How does a small protein grip a surface made largely of backbone, prolines and greasy side chains? Backbone groups need precisely placed hydrogen-bond partners, while nonpolar groups need a matching shape. That is the problem at this site on the protein-export protein SecB, from Pseudomonadota.

Here is the target: MSETQIAPLTLNIQYTKDLSFEVPGAPAIYTLLRQAPTVNINLDVQVQRLQDDAHVYEVTLTTRAEATHPAPAESGNGAEGGKDLTVFIADLSYAGVFTLTGIPDNQIEPVLLVECPRLLFPFARNILADVTRDGGFPPVMLGPVDFVGLWQARRAQDDGETIANA

And here is our starting minibinder, 81 residues long: GSDIFIIQYDGYLFVFFIDEGENGRRFADYLRRMRDALDDGDYDAFFDDAEELLDFADENDEYKDEAYYLRAVFASVFYNR

Predicted complex (target, then binder):
Amino acid sequence: MSETQIAPLTLNIQYTKDLSFEVPGAPAIYTLLRQAPTVNINLDVQVQRLQDDAHVYEVTLTTRAEATHPAPAESGNGAEGGKDLTVFIADLSYAGVFTLTGIPDNQIEPVLLVECPRLLFPFARNILADVTRDGGFPPVMLGPVDFVGLWQARRAQDDGETIANA
Amino acid sequence: GSDIFIIQYDGYLFVFFIDEGENGRRFADYLRRMRDALDDGDYDAFFDDAEELLDFADENDEYKDEAYYLRAVFASVFYNR
């Protein structure tokens, strides 16, 4: 049994599990912007085992993008010491159901937390760009994500299982 | 969490993730130089910086996906001009 660890990973189905997009300051915010907004991105990966006697999992890549803009100068609100205006908030949960076949037990976690979200990421990236463009803003195009680094950072914390499932 | 660097170009906001540490700061410096080259319309400088970034990424075994992405995506943008 020394055969390679390249065991089948099958993406059975994929779907947008949840998507929300908000422009809290509309319509006024569209006339106040003078420059590209600052964007904050939060990424998380969640895993749910779907069958007790098989390695079938739902993997969900969650992305929250929050765009902010400095308040305009010379407005009464802008003089409040640089409070940022919220431009848009995008929350995306993009999921896939994966079957793992012939993967050693000690490799299941990195497959679920690194390989699976890597496969979902191009689709999530495109949906985020599309929804931000549809909102009338420059589309947000996420560059590559280091899912290995993300997984390793979660493992380095004292309670990595809780963080990995959050 | 992560530090972010944004390049606005061709109506898009391209978002790059920057790790803490010296190599993250060096990567951010390459991104800044490349952004400035794009803002100046100096595409020769942009691709020279992209080649230096590839060398840096290979030498340090970090940011390789980002380096190839920057080269591929922006070459595609210029090609379609």

The binder's second strand forms backbone hydrogen bonds with target P139, M141 and G143. Its first strand meets target V39 to I41, and its third helix lies over target G143 and P144. Every structure here, like every gain, loss or lack of change, is computed rather than measured. We compare each mutation with the parent, the best design so far.

## Trial 1: Y69M

We begin in the binder's third helix with Y69M, and predicted binding is essentially unchanged. Tyrosine covers target G143 and P144, whereas methionine keeps only G143. Meanwhile, binder Y12 gains a hydrogen bond to target R133, which may offset the loss. We keep the tyrosine.

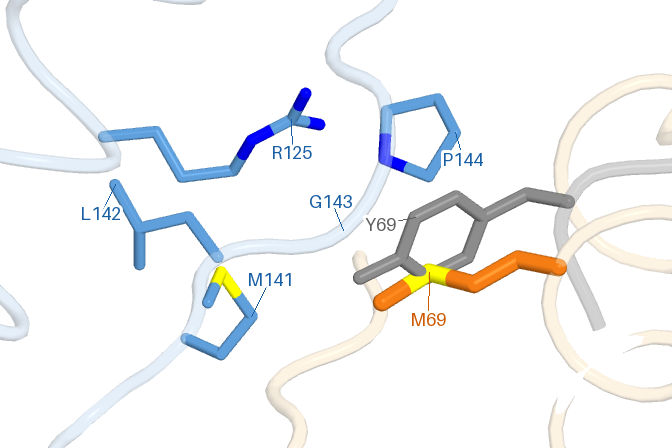
Y69M, with the old side chain gray, the new one orange, and target residues including G143 and P144 blue. In every panel, a dashed line is a polar contact in that particular model; the discussion ignores those that don't recur across predictions.

## Trial 2: F14V

F14V, in the binder's second strand, is predicted to weaken binding. Phenylalanine rests against target M141, and with valine the binder cannot be placed reliably. The shorter side chain probably fails to reach the methionine.

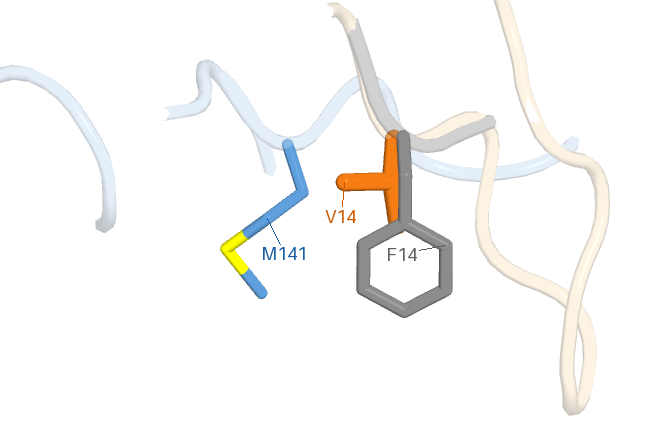
F14V beside target M141.

## Trial 3: Y12G

With Y12G, on the same strand, computed binding goes down. The tyrosine lies against target P139 and M141, and without it the binder's position is uncertain. Glycine both removes the ring and loosens the backbone, and either could matter.

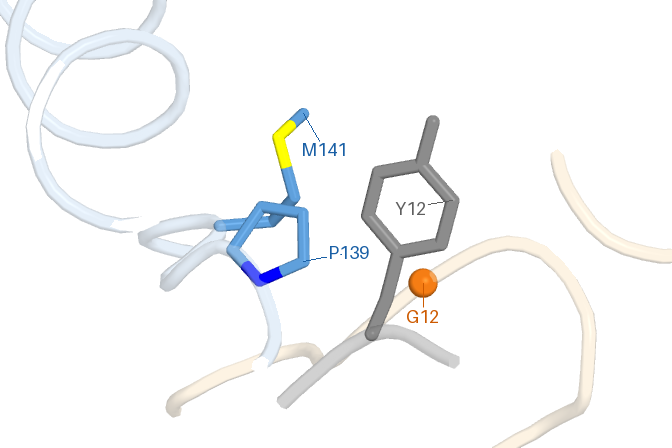
Y12G laid onto the parent's pose, with target P139 and M141.

## Trial 4: V15I

V15I adds a single carbon, and predicted binding is reduced. This second-strand valine touches target L142 while its backbone hydrogen-bonds to target M141 and G143. The variant gives no dependable complex, so we can only suspect that the paired strands leave little spare room.

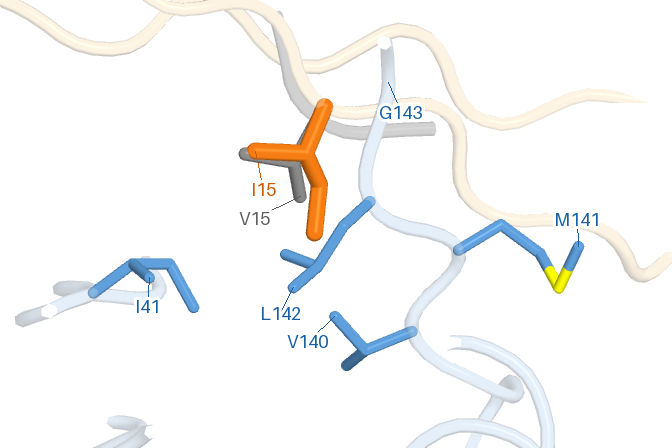
V15I overlaid on the parent's pose, with target I41 and V140 to G143.

## Trial 5: S2L

S2L, in the binder's N-terminal loop, is predicted to strengthen binding greatly. Serine has no consistent partner, but leucine rests against target L43 and makes a backbone hydrogen bond with target I41. Plausibly, the nonpolar contact holds the loop where its backbone can pair.

Binder G1 also gains a backbone hydrogen bond to target N40, which binder I4 stops touching, and binder F17 picks up target L142. This becomes the parent.

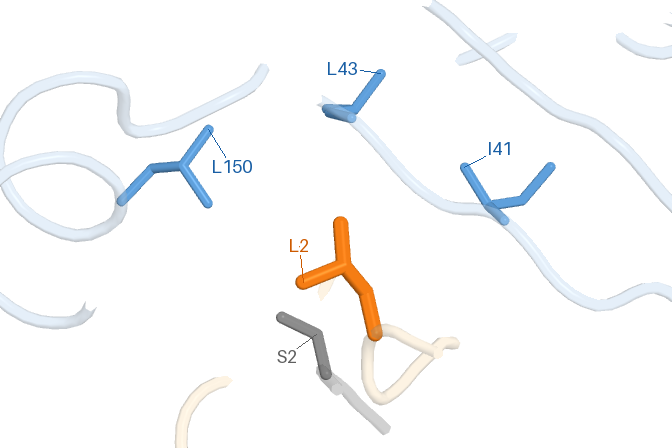
S2L with target I41, L43 and L150.

## Trial 6: V15H

Back on the second strand, V15H sends computed binding sharply down. Valine's backbone pairing and contact with target L142 give way to an uncertain arrangement. Histidine is polar and, like isoleucine, larger than valine, consistent with a snug, nonpolar space.

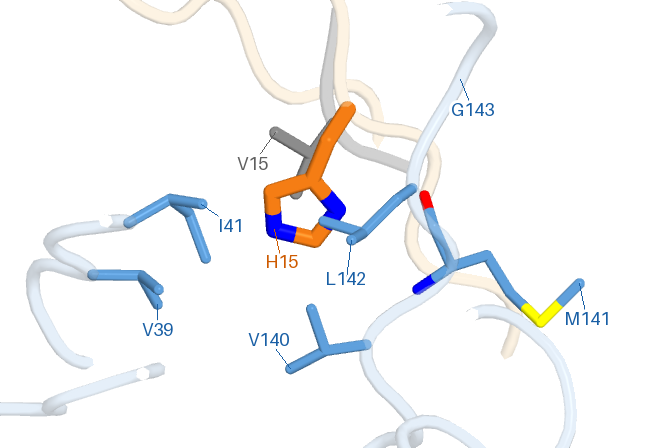
V15H laid onto the parent's pose, with target V39, I41 and V140 to G143.

## Trial 7: F14M

The F14M variant is predicted to bind more weakly. Methionine only grazes target M141, and binder G1 loses its hydrogen bond to target N40. Taken with valine, this suggests that the broad ring offers something hydrophobicity alone does not.

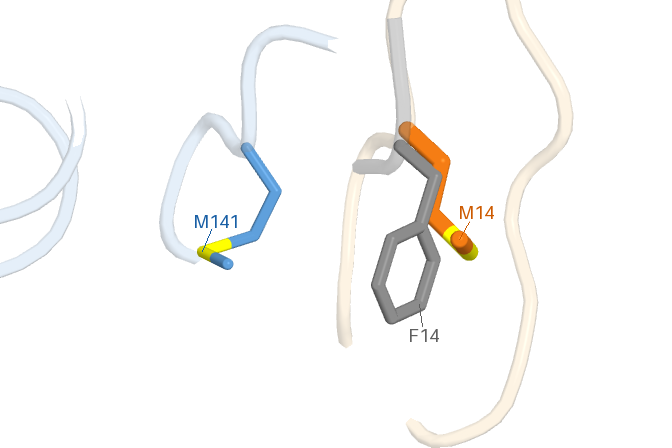
F14M next to target M141.

## Trial 8: F17L

Further along that strand, F17L is far inferior by the score. Phenylalanine bridges two target segments, touching I41 and L43 on one and L142 and V145 on the other. Leucine may be too small to span them, though its complex is too uncertain to tell.

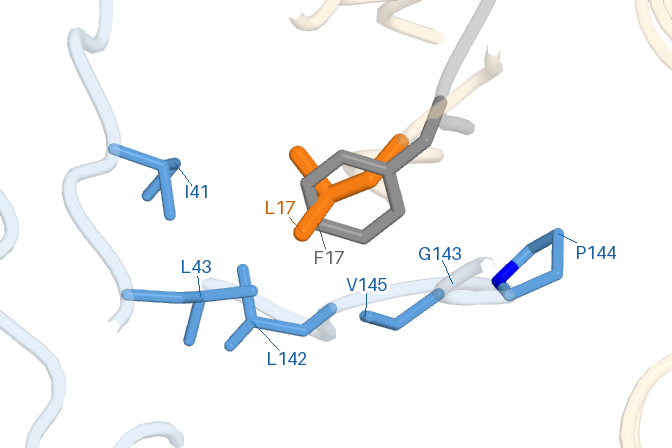
F17L among target I41, L43 and L142 to V145.

## Trial 9: D65M

In the third helix, D65M reduces predicted binding. Aspartate sits against target P144, which methionine merely brushes, although binder F17 gains contact with target G143. A greasier side chain does not necessarily fit a proline better.

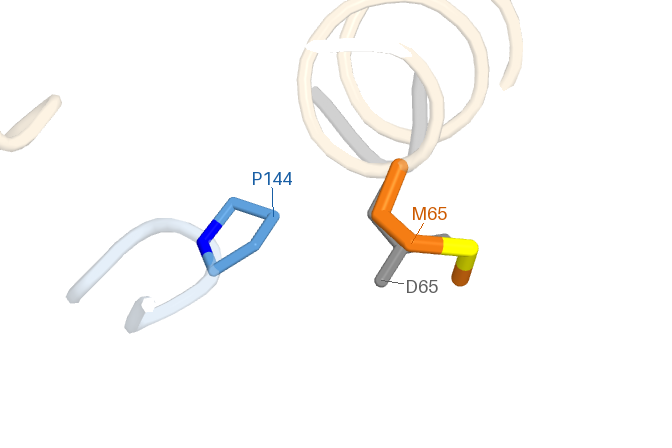
D65M beside target P144.

## Trial 10: G1M

At the binder's N-terminus, G1M is predicted to weaken binding greatly. Glycine's backbone hydrogen bond to target N40 disappears, leaving only a glancing contact between methionine and target N42. Glycine's small size or flexibility may be what permits that bond.

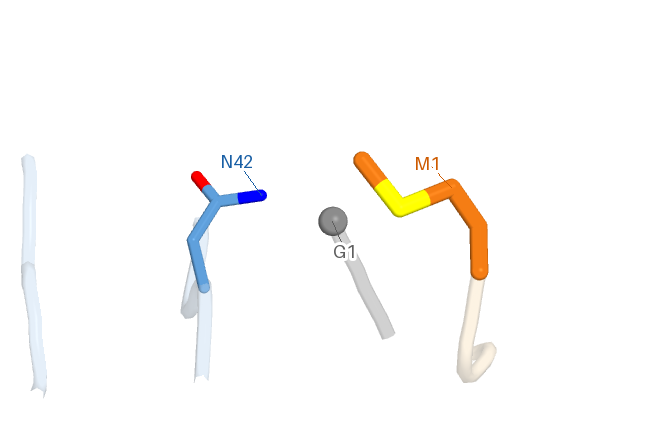
G1M near target N42, with the old binder laid onto the new pose.

## Trial 11: G11M

Computed binding falls steeply with G11M, in the loop before the second strand. Glycine only skims target P138 and P139, and the variant has no reliable placement. Those faint contacts do not explain the drop; perhaps the turn needs backbone angles that favor glycine.

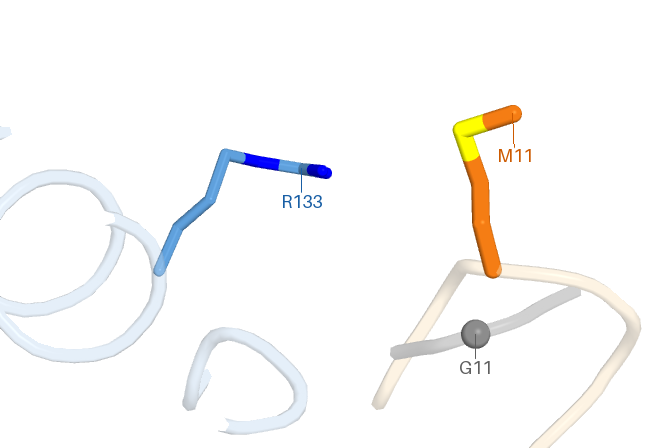
G11M overlaid on the parent's pose, with target R133.

## Trial 12: E66L

With E66L, in the third helix, predicted binding is greatly reduced. Glutamate leans on target P144, whereas leucine leaves the docking unresolved. Leucine might seem a natural partner for proline, and the contacts do not tell us why it fares so poorly.

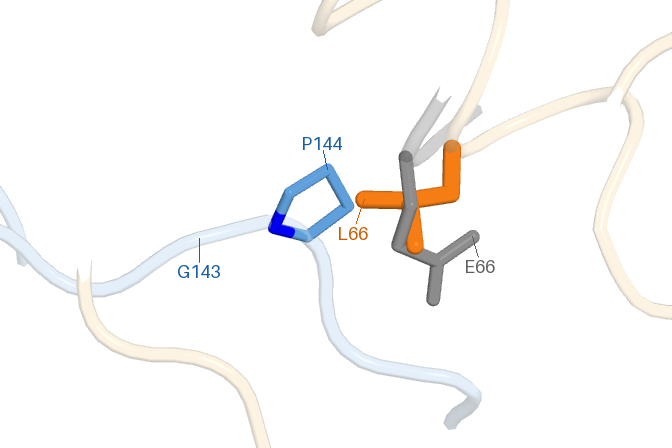
E66L laid onto the parent's pose, with target G143 and P144.

## Trial 13: L2V

The L2V variant is predicted to bind far more weakly. Valine keeps neither the contact with target L43 nor the backbone bond to target I41. Like serine, it finds no lasting partner, suggesting that this loop position needs leucine's reach.

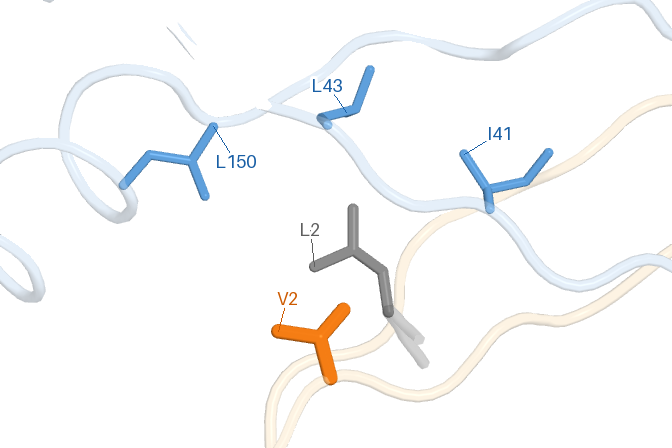
L2V with target I41, L43 and L150.

## Trial 14: D65N

D65N swaps an acid for an amide, and computed binding drops a long way. The parent's contact with target P144 gives way to an ill-defined complex. Both asparagine and methionine remove the charge, so it may matter, but no target contact explains why.

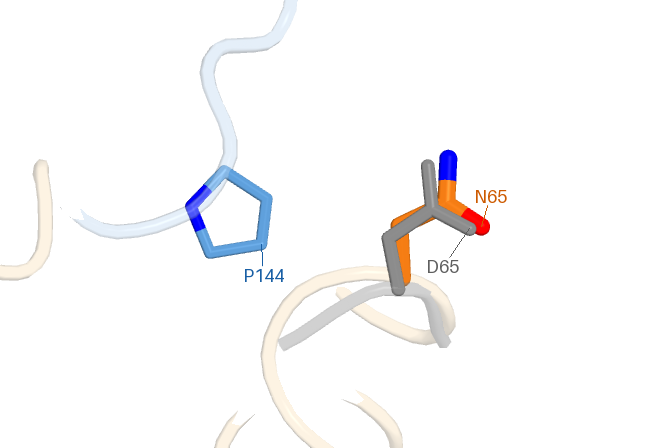
D65N overlaid on the parent's pose, beside target P144.

## Trial 15: Y69T

Y69T is far inferior to the parent by the score. Threonine retains target P144 but loses G143, while binder Q8 gains contact with target A36. Since methionine is tolerated in the starting design, threonine's short reach or its poorer fit to a helix may be responsible.

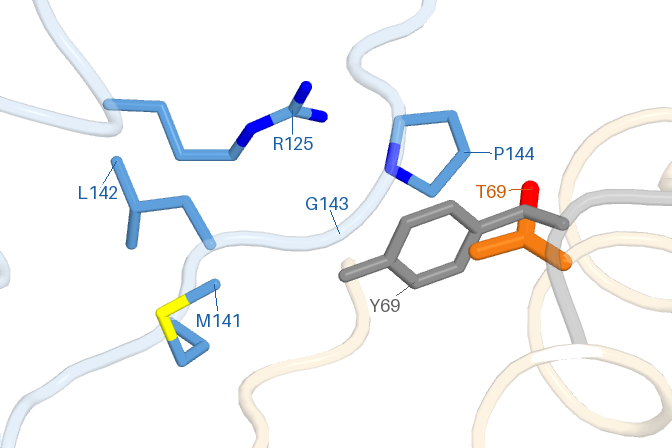
Y69T with target R125 and M141 to P144.

## Trial 16: E66Y

With E66Y, predicted binding is improved. Tyrosine keeps the contact with target P144, adds G143, and hydrogen-bonds to the P144 backbone. Binder F17 also trades target L43 for G143. A flat ring with a polar tip may supply what leucine cannot. We carry Y66 forward alongside L2.

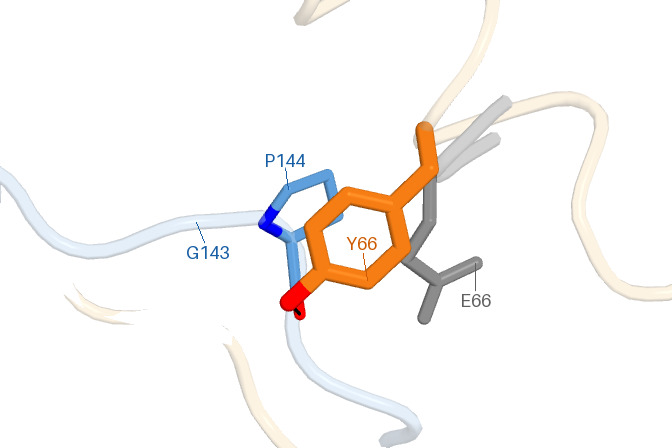
E66Y beside target G143 and P144.

## Trial 17: Y69W

Y69W makes computed binding go up. In this parent, tyrosine touches target R125, G143 and P144; tryptophan gives up R125 and reaches L142 instead. Its larger ring probably covers this nonpolar stretch better, helped by the absence of a side chain on target G143. We keep it.

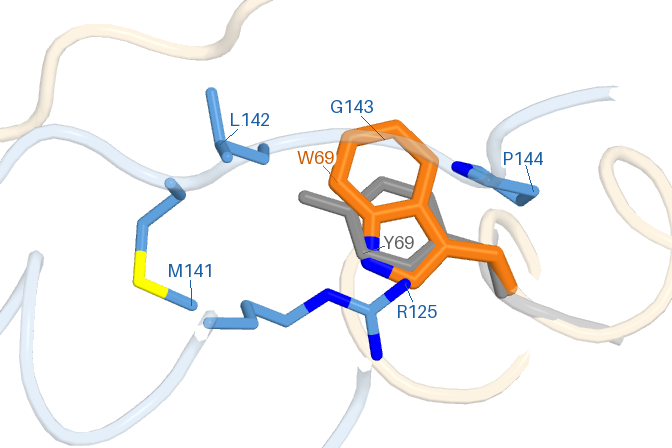
Y69W with target R125 and M141 to P144.

## What this target wants

The best design combines S2L, E66Y and Y69W. Its interface is modelled with confidence, and it is predicted to bind far more tightly than the start.

Here is its sequence: GLDIFIIQYDGYLFVFFIDEGENGRRFADYLRRMRDALDDGDYDAFFDDAEELLDFADENDEYKDYAYWLRAVFASVFYNR

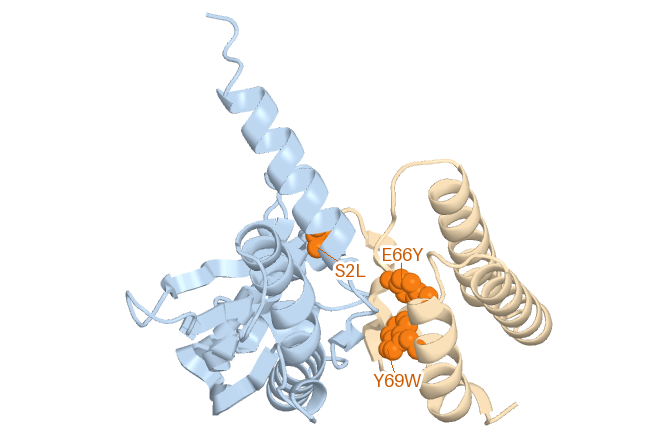
The whole final complex, with the target pale blue, the binder pale orange, and the side chains from S2L, E66Y and Y69W as orange spheres.

The predictions favor a central binder strand whose L13 and V15 pair with the target backbone from P139 to G143. Along it, they prefer a compact valine at position 15 and aromatic rings at 12, 14 and 17. On one flank, they favor leucine at binder position 2, long enough to reach target L43 while its backbone pairs with target I41. On the other, they favor binder Y66, hydrogen-bonded to target P144, and binder W69, covering target L142 to P144.

The computed results argue against replacing the binder's strand rings with smaller or more flexible groups, enlarging V15, putting methionine in place of G1 or G11, or neutralizing D65. They also disfavor short, branched side chains at 2 and 69, and leucine at 66. Even on this greasy surface, added hydrophobicity appears to help only when its shape fits.